The starting design is an antibody Fv, made of heavy-chain and light-chain variable domains, and it has no well-defined position on its target, a DUF2283 domain-containing protein.

Target sequence: MNESIEVTYYIKTLEGLFLTNIPKEPSDATYHASRPREYNGLENVNVDWEKHLVVVIETITHKKYKTVSPSELEVIESD

Starting design: VH: EVQLVQSGPELKKPGASVKVSCKASGYTFTDHAINWVRQAPGQGLEWMGWIEIDDGEPTYADDFKGRFVFSLDTSVSTAYLQISSLKAEDTAVYYCERLSEDNNWGQGTLVTVSS VL: DIQVTQSPSSLSASVGDRVTITCITSTDVDSFFNWYQQKPGKVPKLLISGGSRLKPGVPSRFSGSGSGTDFTLTISSLQPEDVATYYCLQTGSDYRTFGQGTKVEIK

A model of the two together, with the target as the first chain:
């Protein structure tokens, strides 16, 4: 049970442009050439789906647990 | 009707600068990035980069980092390509294109660099 | 840095011939691939996007196929008005890369 999978999406036009908003209507869609938005779901995205492709992103997280004494660590710094 | 109208041909000497304009009409200018493409005489198409119109952020192809500068003036719906320190090999037709699902190109601007 | 190799660089065919133009990318670009036609003295015209989606108004004798790294433009029956240079364009990265072009002529 040390593995989890999350699925997110990019949405691109057939011409290679990235959708950047959640349009209420297809005419409200906004696009960038190189700055994609990750979508958690597609159900509220109102575009002409015949003119778009979906890039499926699977993020797999593996956790490893190791217990150490504080003296075994070099430096603990906050980011 | 979407139109991109570019400035007229330029004849320049090596070392000079040139600024090509690309005036857009028939759509909301800030909704679409502007792409720049070069075509040297008798040669193929070369992607130069684009400028995002909403914040003016440019992206340049590697060969065009340096002397080539994209800019814009949203008050007149116009994108610009400036080339400094012109060289003979900069002689080409320069196109602007609206990045969209449509086929919207400017008519091209011939820049000729010769002694 | 995605390289695009387009072949052939030129071809000559008879009216009615089937013509095939190929582009190969150095990296998988999924279906993010366009084809353009440029007639002498004219601006480029987008024919196909998404590898295979024909743009409105483009004659049905044009078709695109392929995904990943290998892409093909086919003209099923060459017509006199198809004399042009054809370019492919990869759009699968932050950069865009044109193929070198294929000049199509009639014998």
């Amino acid at each position: 049970m040390n593995e989890s999978i999350e699925v997110t999406y990019y949405i691109k036009t057939l011409e290679g442009l990235f959708l950047t908003n959640i349009p209420k209507e297809p005419s409200d869609a906004t696009y960038h050439a190189s700055r994609p938005r990750e979508y958690n779901g597609l159900e509220n995205v109102n575009v002409d789906w015949e003119k778009h492709l979906v890039v499926v992103i699977e993020t797999i997280t593996h956790k490893k647990y190791k217990t150490v004494s504080p003296s075994e660590l070099e430096v603990i710094e906050s980011d | 009707e979407v139109q991109l109208v570019q400035s007229g041909p330029e004849l320049k000497k090596p070392g000079a600068s040139v600024k090509v304009s690309c005036k857009a009409s028939g759509y909301t200018f800030t909704d679409h990035a502007i792409n720049w493409v070069r075509q040297a005489p008798g040669q193929g198409l070369e992607w130069m980069g684009w400028i995002e119109i909403d914040d003016g952020e440019p992206t340049y192809a590697d060969d065009f980092k340096g002397r080539f500068v994209f800019s814009l003036d949203t008050s007149v719906s116009t994108a610009y390509l400036q080339i400094s320190s012109l060289k003979a090999e900069d002689t080409a037709v320069y196109y602007c294109e609206r990045l969209s699902e449509d086929n919207n190109w400017g008519q091209g601007t011939l820049v000729t660099v010769s002694s | 840095d995605i390289q695009v190799t387009q072949s052939p660089s030129s071809l000559s065919a008879s009216v009615g011939d089937r013509v095939t133009i190929t582009c190969i990318t150095s990296t998988d670009v999924d279906s993010f691939f366009n084809w353009y036609q440029q007639k002498p003295g004219k601006v480029p015209k987008l024919l196909i996007s998404g590898g295979s989606r024909l743009k409105p108004g483009v004659p049905s004798r044009f078709s695109g196929s392929g995904s990943g790294t290998d892409f093909t433009l086919t003209i099923s029956s060459l017509q006199p008005e198809d004399v042009a240079t054809y370019y492919c364009l990869q759009t699968g990265s932050d950069y865009r890369t044109f193929g070198q072009g294929t000049k199509v002529e009639i014998k």

All structures and changes in binding here come from computation, not experiment. Residues are numbered sequentially along each chain, not by an antibody convention. Each trial is compared with the working design, the best so far.

## Trial 1: CDR-H3

What does heavy-chain Ser100Asp do, adding a negative charge where no contacts can yet be assigned?

Prediction: It is predicted to impair binding. The placement stays uncertain, so contacts offer no explanation.

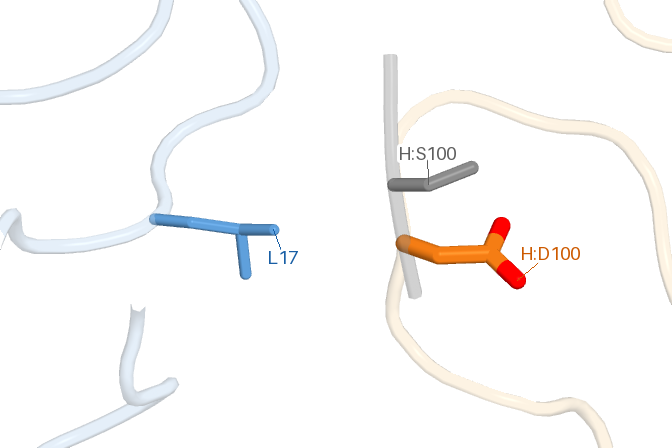
Heavy-chain Ser100Asp near target Leu17, with the old side chain gray, the new one orange and the target blue. These views use one predicted model apiece and draw its polar contacts as dashes; the text follows the consensus of the predictions, so the two can differ.

## Trial 2: Light-chain framework

How does a bulky ring fare in light-chain Ser49Tyr, where the serine's partners are likewise unknown?

Prediction: The substitution is predicted to impair binding. Crowding is possible, but no dependable pose shows it.

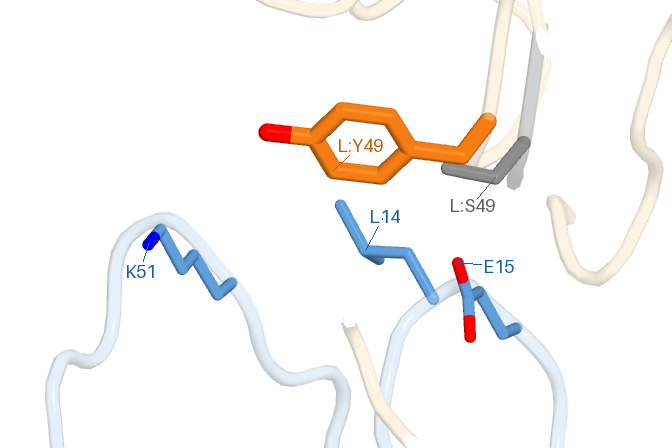
Light-chain Ser49Tyr with target Leu14, Glu15 and Lys51.

## Trial 3: CDR-L3

What follows when light-chain Thr91Ala trims a side chain in this still unplaced antibody?

Prediction: Binding is predicted to improve, and Ala91 enters the working design. A defined pose emerges, with the alanine grazing target Lys12, Glu15 and Gly16. Its smaller size may let the loop settle there.

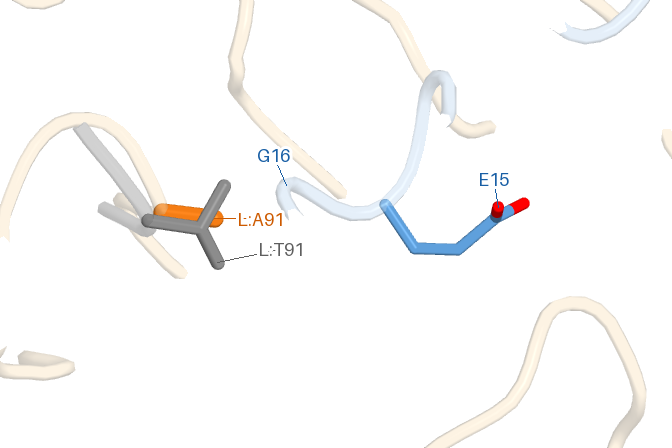
Light-chain Thr91Ala with target Glu15 and Gly16.

## Trial 4: CDR-H3 and framework

Heavy-chain Ser100 brushes target Glu15 and Leu17, while light-chain Ser49 rests against Leu14 and Glu15, hydrogen-bonding to the latter. What of heavy-chain Ser100Ala with light-chain Ser49Pro?

Prediction: The pair is predicted to impair binding severely, and the pose becomes uncertain. Both hydroxyls go and proline constrains the backbone, but these effects cannot be separated.

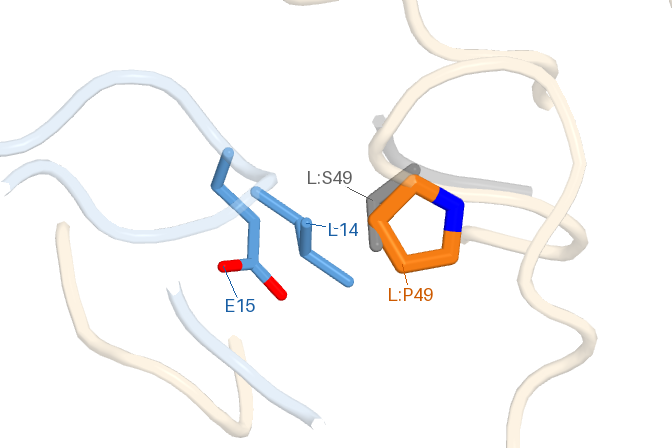
Light-chain Ser49Pro with target Leu14 and Glu15.

## Trial 5: CDR-H3

Heavy-chain Asn103 has no lasting contact with the target. Does Asn103Ser matter?

Prediction: Predicted binding is essentially unchanged, plausibly because serine makes no lasting contact either. The working design keeps asparagine.

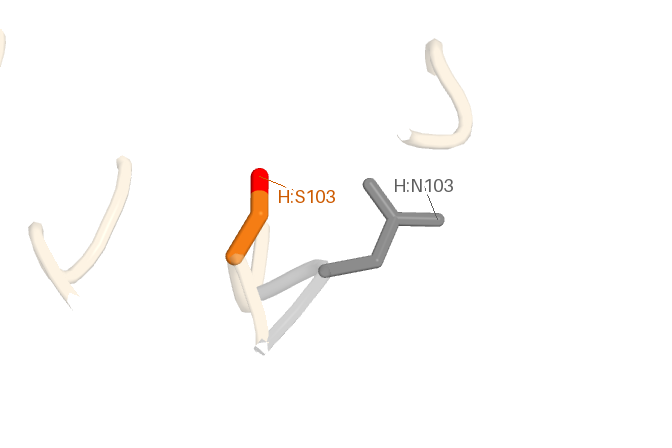
Heavy-chain Asn103Ser, with no target residue close enough to draw.

## Trial 6: CDR-L2 and CDR-L3

Light-chain Gly50 shares a backbone hydrogen bond with target Leu14, and light-chain Gly92 skims Lys12. What happens with Gly50Pro plus Gly92Ser?

Prediction: Together they are predicted to impair binding sharply, leaving no reliable pose. Proline restricts the backbone and lacks an amide hydrogen, which could disrupt the bond to Leu14, though Ser92 may contribute.

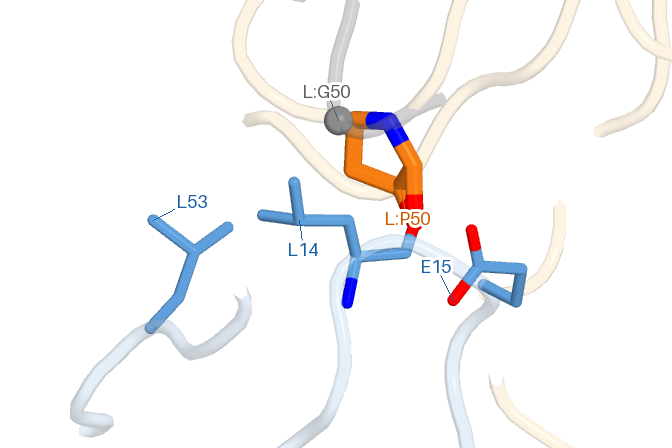
Light-chain Gly50Pro with target Leu14, Glu15 and Leu53.

## Trial 7: CDR-H2 and CDR-H3

Heavy-chain Thr59 grazes target Ser34, and heavy-chain Leu99 packs against Leu17. How do the conservative Thr59Ser and Leu99Ile fare together?

Prediction: They are predicted to impair binding, and the pose is no longer dependable. Isoleucine branches nearer the backbone and may fit Leu17 less well, but neither substitution is tested alone.

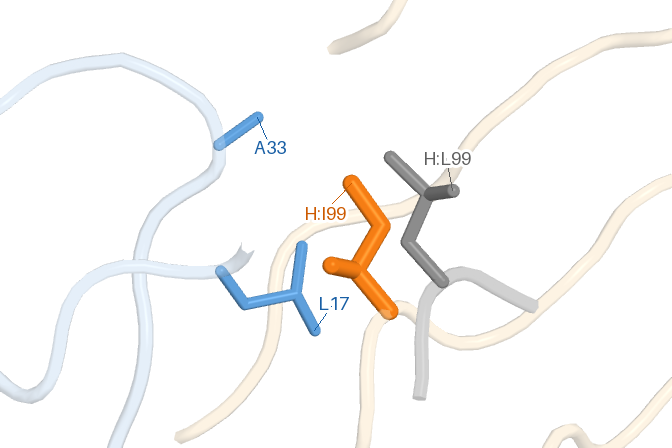
Heavy-chain Leu99Ile with target Leu17 and Ala33.

## Trial 8: CDR-H3 and CDR-L1

Light-chain Ser31 only just reaches target Leu53. What if Ser31Arg accompanies heavy-chain Asn103Ser, at the position without steady contacts?

Prediction: This combination is predicted to improve binding, and both are carried forward. Arg31 packs against Leu53, probably through its long hydrocarbon stem. Ser103 still lacks contacts and was neutral alone, so arginine likely accounts for the gain.

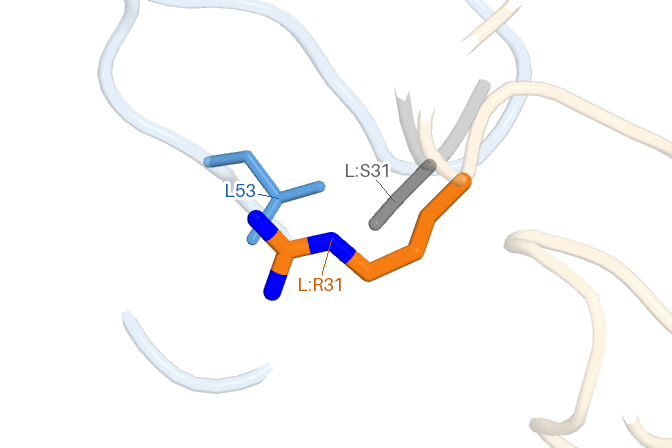
Light-chain Ser31Arg with target Leu53.

## Trial 9: CDR-L1

Light-chain Arg31 now lies against target Leu53. What does an aromatic ring do there, in Arg31Phe?

Prediction: The ring is predicted to impair binding. It still packs against Leu53, but heavy-chain Glu52 loses its hydrogen bond to target Ser34. Perhaps a rigid ring shifts the antibody where flexible arginine adapts.

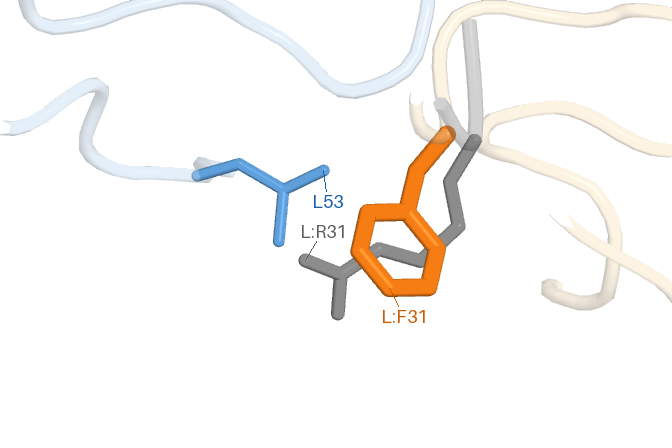
Light-chain Arg31Phe with target Leu53.

## Trial 10: CDR-H1

Heavy-chain Asp31 lightly touches target Thr30 and Tyr31. What does Asp31Pro bring?

Prediction: Proline is predicted to impair binding. It packs against Thr30, but the Tyr31 contact goes, as does the hydrogen bond from heavy-chain Glu52 to target Ser34. A stiffer loop may follow this target strand less well.

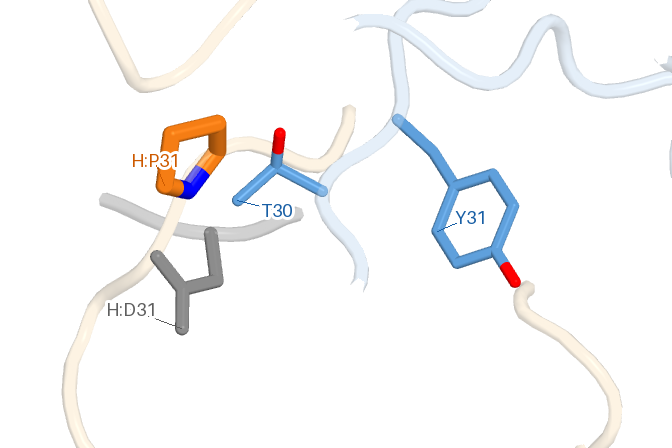
Heavy-chain Asp31Pro with target Thr30 and Tyr31.

## Trial 11: CDR-L1

Light-chain Arg31 and Phe32 both press on target Leu53, and Phe32 also on Lys12. What comes of Arg31Pro with Phe32Tyr?

Prediction: The two are predicted to impair binding greatly, and the placement becomes unclear. Proline could distort the loop, or tyrosine's hydroxyl could sit badly in a packed site.

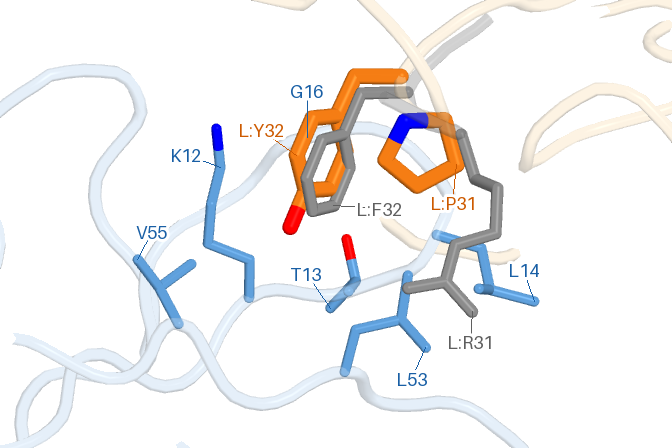
Light-chain Arg31Pro and Phe32Tyr with target Lys12, Thr13, Leu14, Gly16, Leu53 and Val55.

## Trial 12: CDR-H3 and framework

Heavy-chain Ser100 still skims target Glu15 and Leu17, and light-chain Ser49 still holds Leu14 and Glu15. What about heavy-chain Ser100Thr with light-chain Ser49Gly?

Prediction: These are predicted to impair binding markedly. Thr100 grazes only Leu17, while Gly49 loses the hydrogen bond and only brushes Leu14 and Glu15. Lost packing is a plausible cause, though threonine may share responsibility.

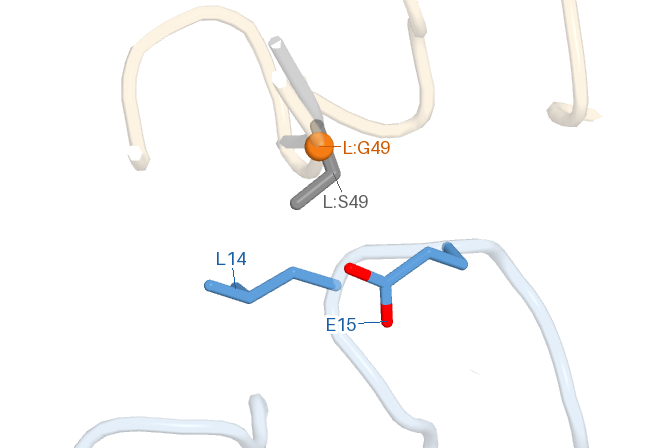
Light-chain Ser49Gly, from the pairing with heavy-chain Ser100Thr, beside target Leu14 and Glu15.

## Trial 13: CDR-H2

Heavy-chain Asp55 forms a salt bridge with target Arg35. What is the effect of Asp55Gln?

Prediction: It is predicted to impair binding. Neutral glutamine hardly reaches Arg35, and heavy-chain Glu101 now sits near the like-charged target Glu15. Lost attraction and added repulsion probably both count.

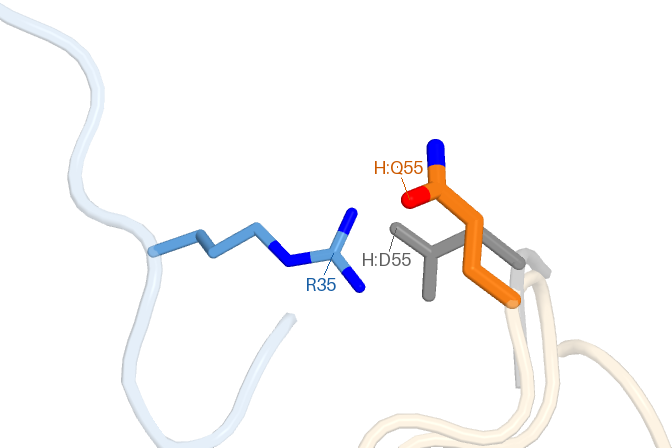
Heavy-chain Asp55Gln with target Arg35.

## Trial 14: CDR-H3 and framework

Both serines, heavy-chain 100 and light-chain 49, touch target Glu15. How does heavy-chain Ser100Glu combine with light-chain Ser49Gly?

Prediction: They are predicted to impair binding severely, with no settled pose. Glutamate may repel Glu15, consistent with the earlier aspartate, while glycine again removes a contacting side chain.

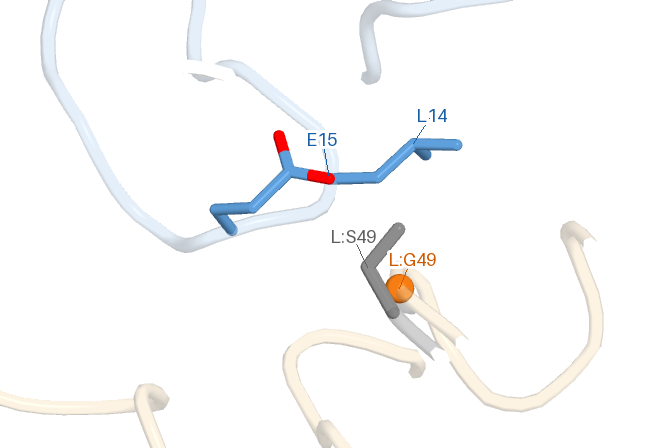
Light-chain Ser49Gly, from the pairing with heavy-chain Ser100Glu, beside target Leu14 and Glu15.

## Trial 15: CDR-H3

Heavy-chain Glu101 packs against target Lys51 and forms a salt bridge with it. What does Glu101Asn do?

Prediction: Asparagine is predicted to impair binding. It loses Lys51 and merely grazes Glu15 and Leu17, suggesting that this position needs glutamate's charge, reach or both.

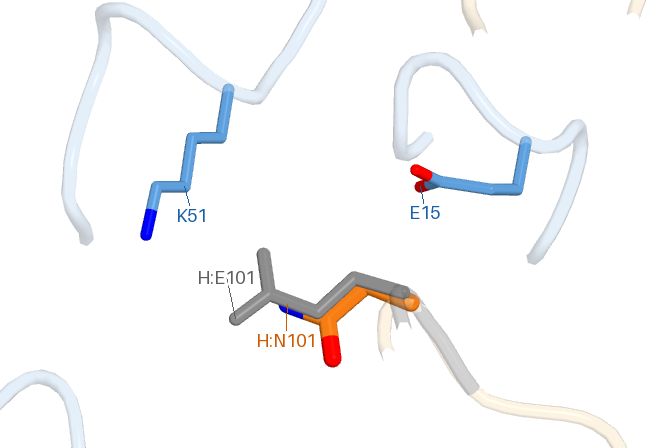
Heavy-chain Glu101Asn with target Glu15 and Lys51.

## Trial 16: Framework and CDR-L3

Light-chain Ser49 contacts target Leu14 and Glu15, and light-chain Gly92 brushes Lys12. What results from Ser49Val plus Gly92Phe?

Prediction: Binding is predicted to stay about level, and neither is kept. Val49 preserves the packing without the hydrogen bond. Light-chain Phe92 and Ala91 gain backbone hydrogen bonds to Lys12, while heavy-chain Glu57 loses its salt bridge to target Arg35. Gains and losses may cancel.

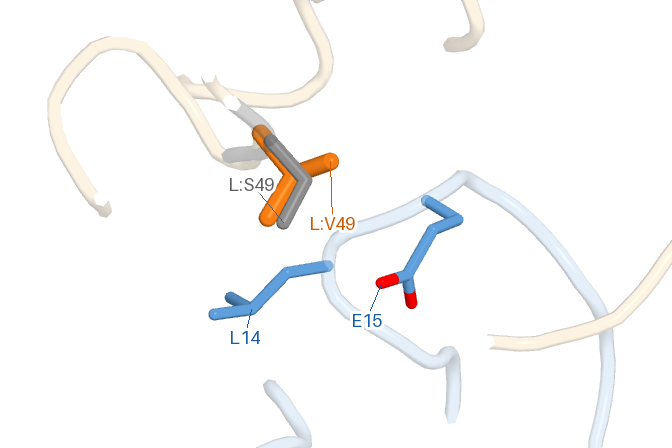
Light-chain Ser49Val with target Leu14 and Glu15.

## Trial 17: CDR-L1 and CDR-L3

Neither light-chain Phe33 nor Ser93 consistently touches the target. What do Phe33Leu and Ser93Asn do together?

Prediction: The pair is predicted to improve binding and joins the working design. Neither gains steady contact, but heavy-chain Asp31 now packs against target Thr30 and shares a backbone hydrogen bond with Tyr31. Heavy-chain Glu57 packs against Arg35, although it and Asp54 lose their salt bridges there, and Glu52 loses its bond to target Ser34. The effect appears indirect, and these mixed changes do not clearly explain it.

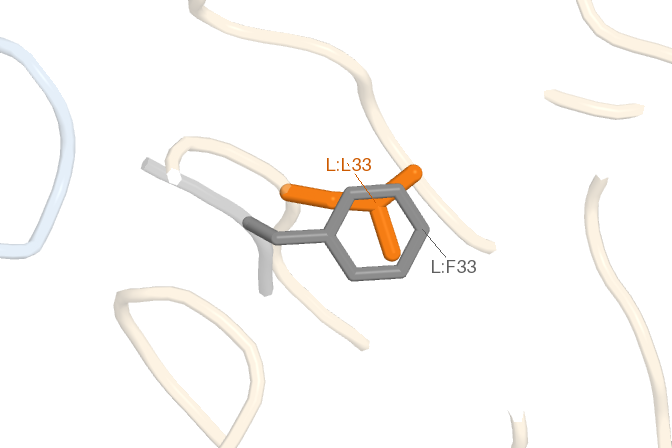
Light-chain Phe33Leu, with no target residue close enough to draw.

## Trial 18: CDR-H2

Heavy-chain Ile53 also lacks steady target contact. What does the smaller, more polar side chain of Ile53Thr change?

Prediction: Threonine is predicted to improve binding and is kept. It makes no steady contact itself, but neighboring Glu52 now packs against target Ala33, perhaps through a small adjustment of the loop.

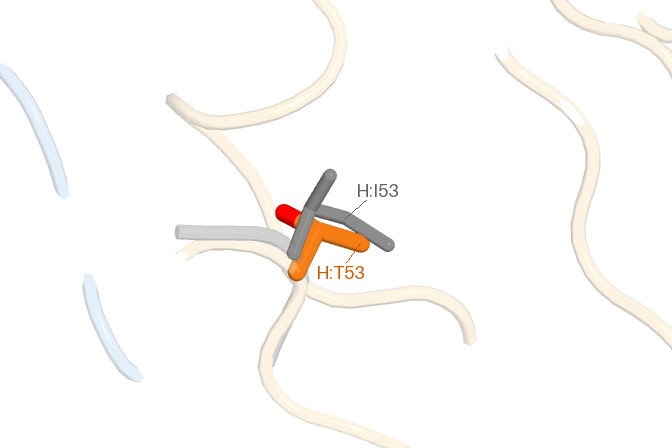
Heavy-chain Ile53Thr, with no target residue close enough to draw.

## What this target wants

The best design overall carries heavy-chain Ile53Thr and Asn103Ser with light-chain Ser31Arg, Phe33Leu, Thr91Ala and Ser93Asn. It is predicted to bind far better than the start, with a well-defined interface.

Final design: VH: EVQLVQSGPELKKPGASVKVSCKASGYTFTDHAINWVRQAPGQGLEWMGWIETDDGEPTYADDFKGRFVFSLDTSVSTAYLQISSLKAEDTAVYYCERLSEDSNWGQGTLVTVSS VL: DIQVTQSPSSLSASVGDRVTITCITSTDVDRFLNWYQQKPGKVPKLLISGGSRLKPGVPSRFSGSGSGTDFTLTISSLQPEDVATYYCLQAGNDYRTFGQGTKVEIK

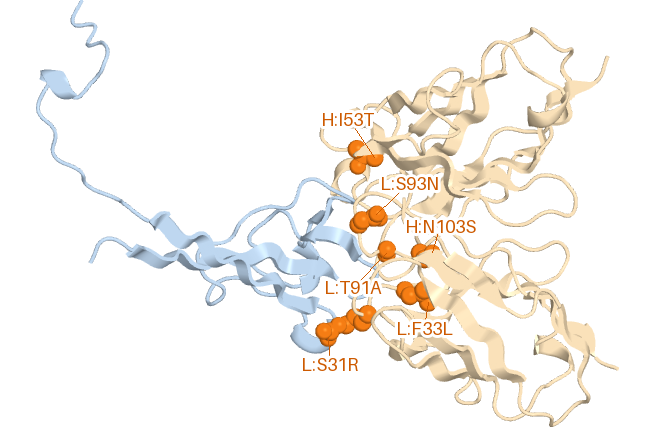
The final complex, with the target pale blue, the binder pale orange and side chains that differ from the start as orange spheres.

Around the target's Leu14–Glu15 loop, the predictions favor compact light-chain residues: alanine at 91, glycine at 50 for its backbone hydrogen bond, and serine at 49, where valine is tolerated alongside Phe92. Light-chain Lys55 pairs with Glu15, while Asn34 and Arg96 hydrogen-bond to the nearby target backbone.

For the target's leucines, they favor well-fitted packing: light-chain Arg31 and Phe32 against Leu53, light-chain Arg53 against Leu14, and heavy-chain Leu99 against Leu17.

For its positive charges, they favor acids: heavy-chain Glu101 at Lys51, and Asp55 and Glu57 at Arg35, both salt-bridged in the final design. Heavy-chain Asp31, His32, Trp50, Glu52 and Asp54 hold the target from Thr30 to Ser34 through packing and hydrogen bonds.

The predictions argue against neutralizing heavy-chain Asp55 or Glu101, placing an acid at heavy-chain 100, or putting the tested aromatic rings at light-chain 31 and 49. Every trial containing a new proline, or glycine at light-chain 49, also fares worse, though most involve a second substitution. Positions without direct contact still deserve attention, since they may help the contacting loops sit well.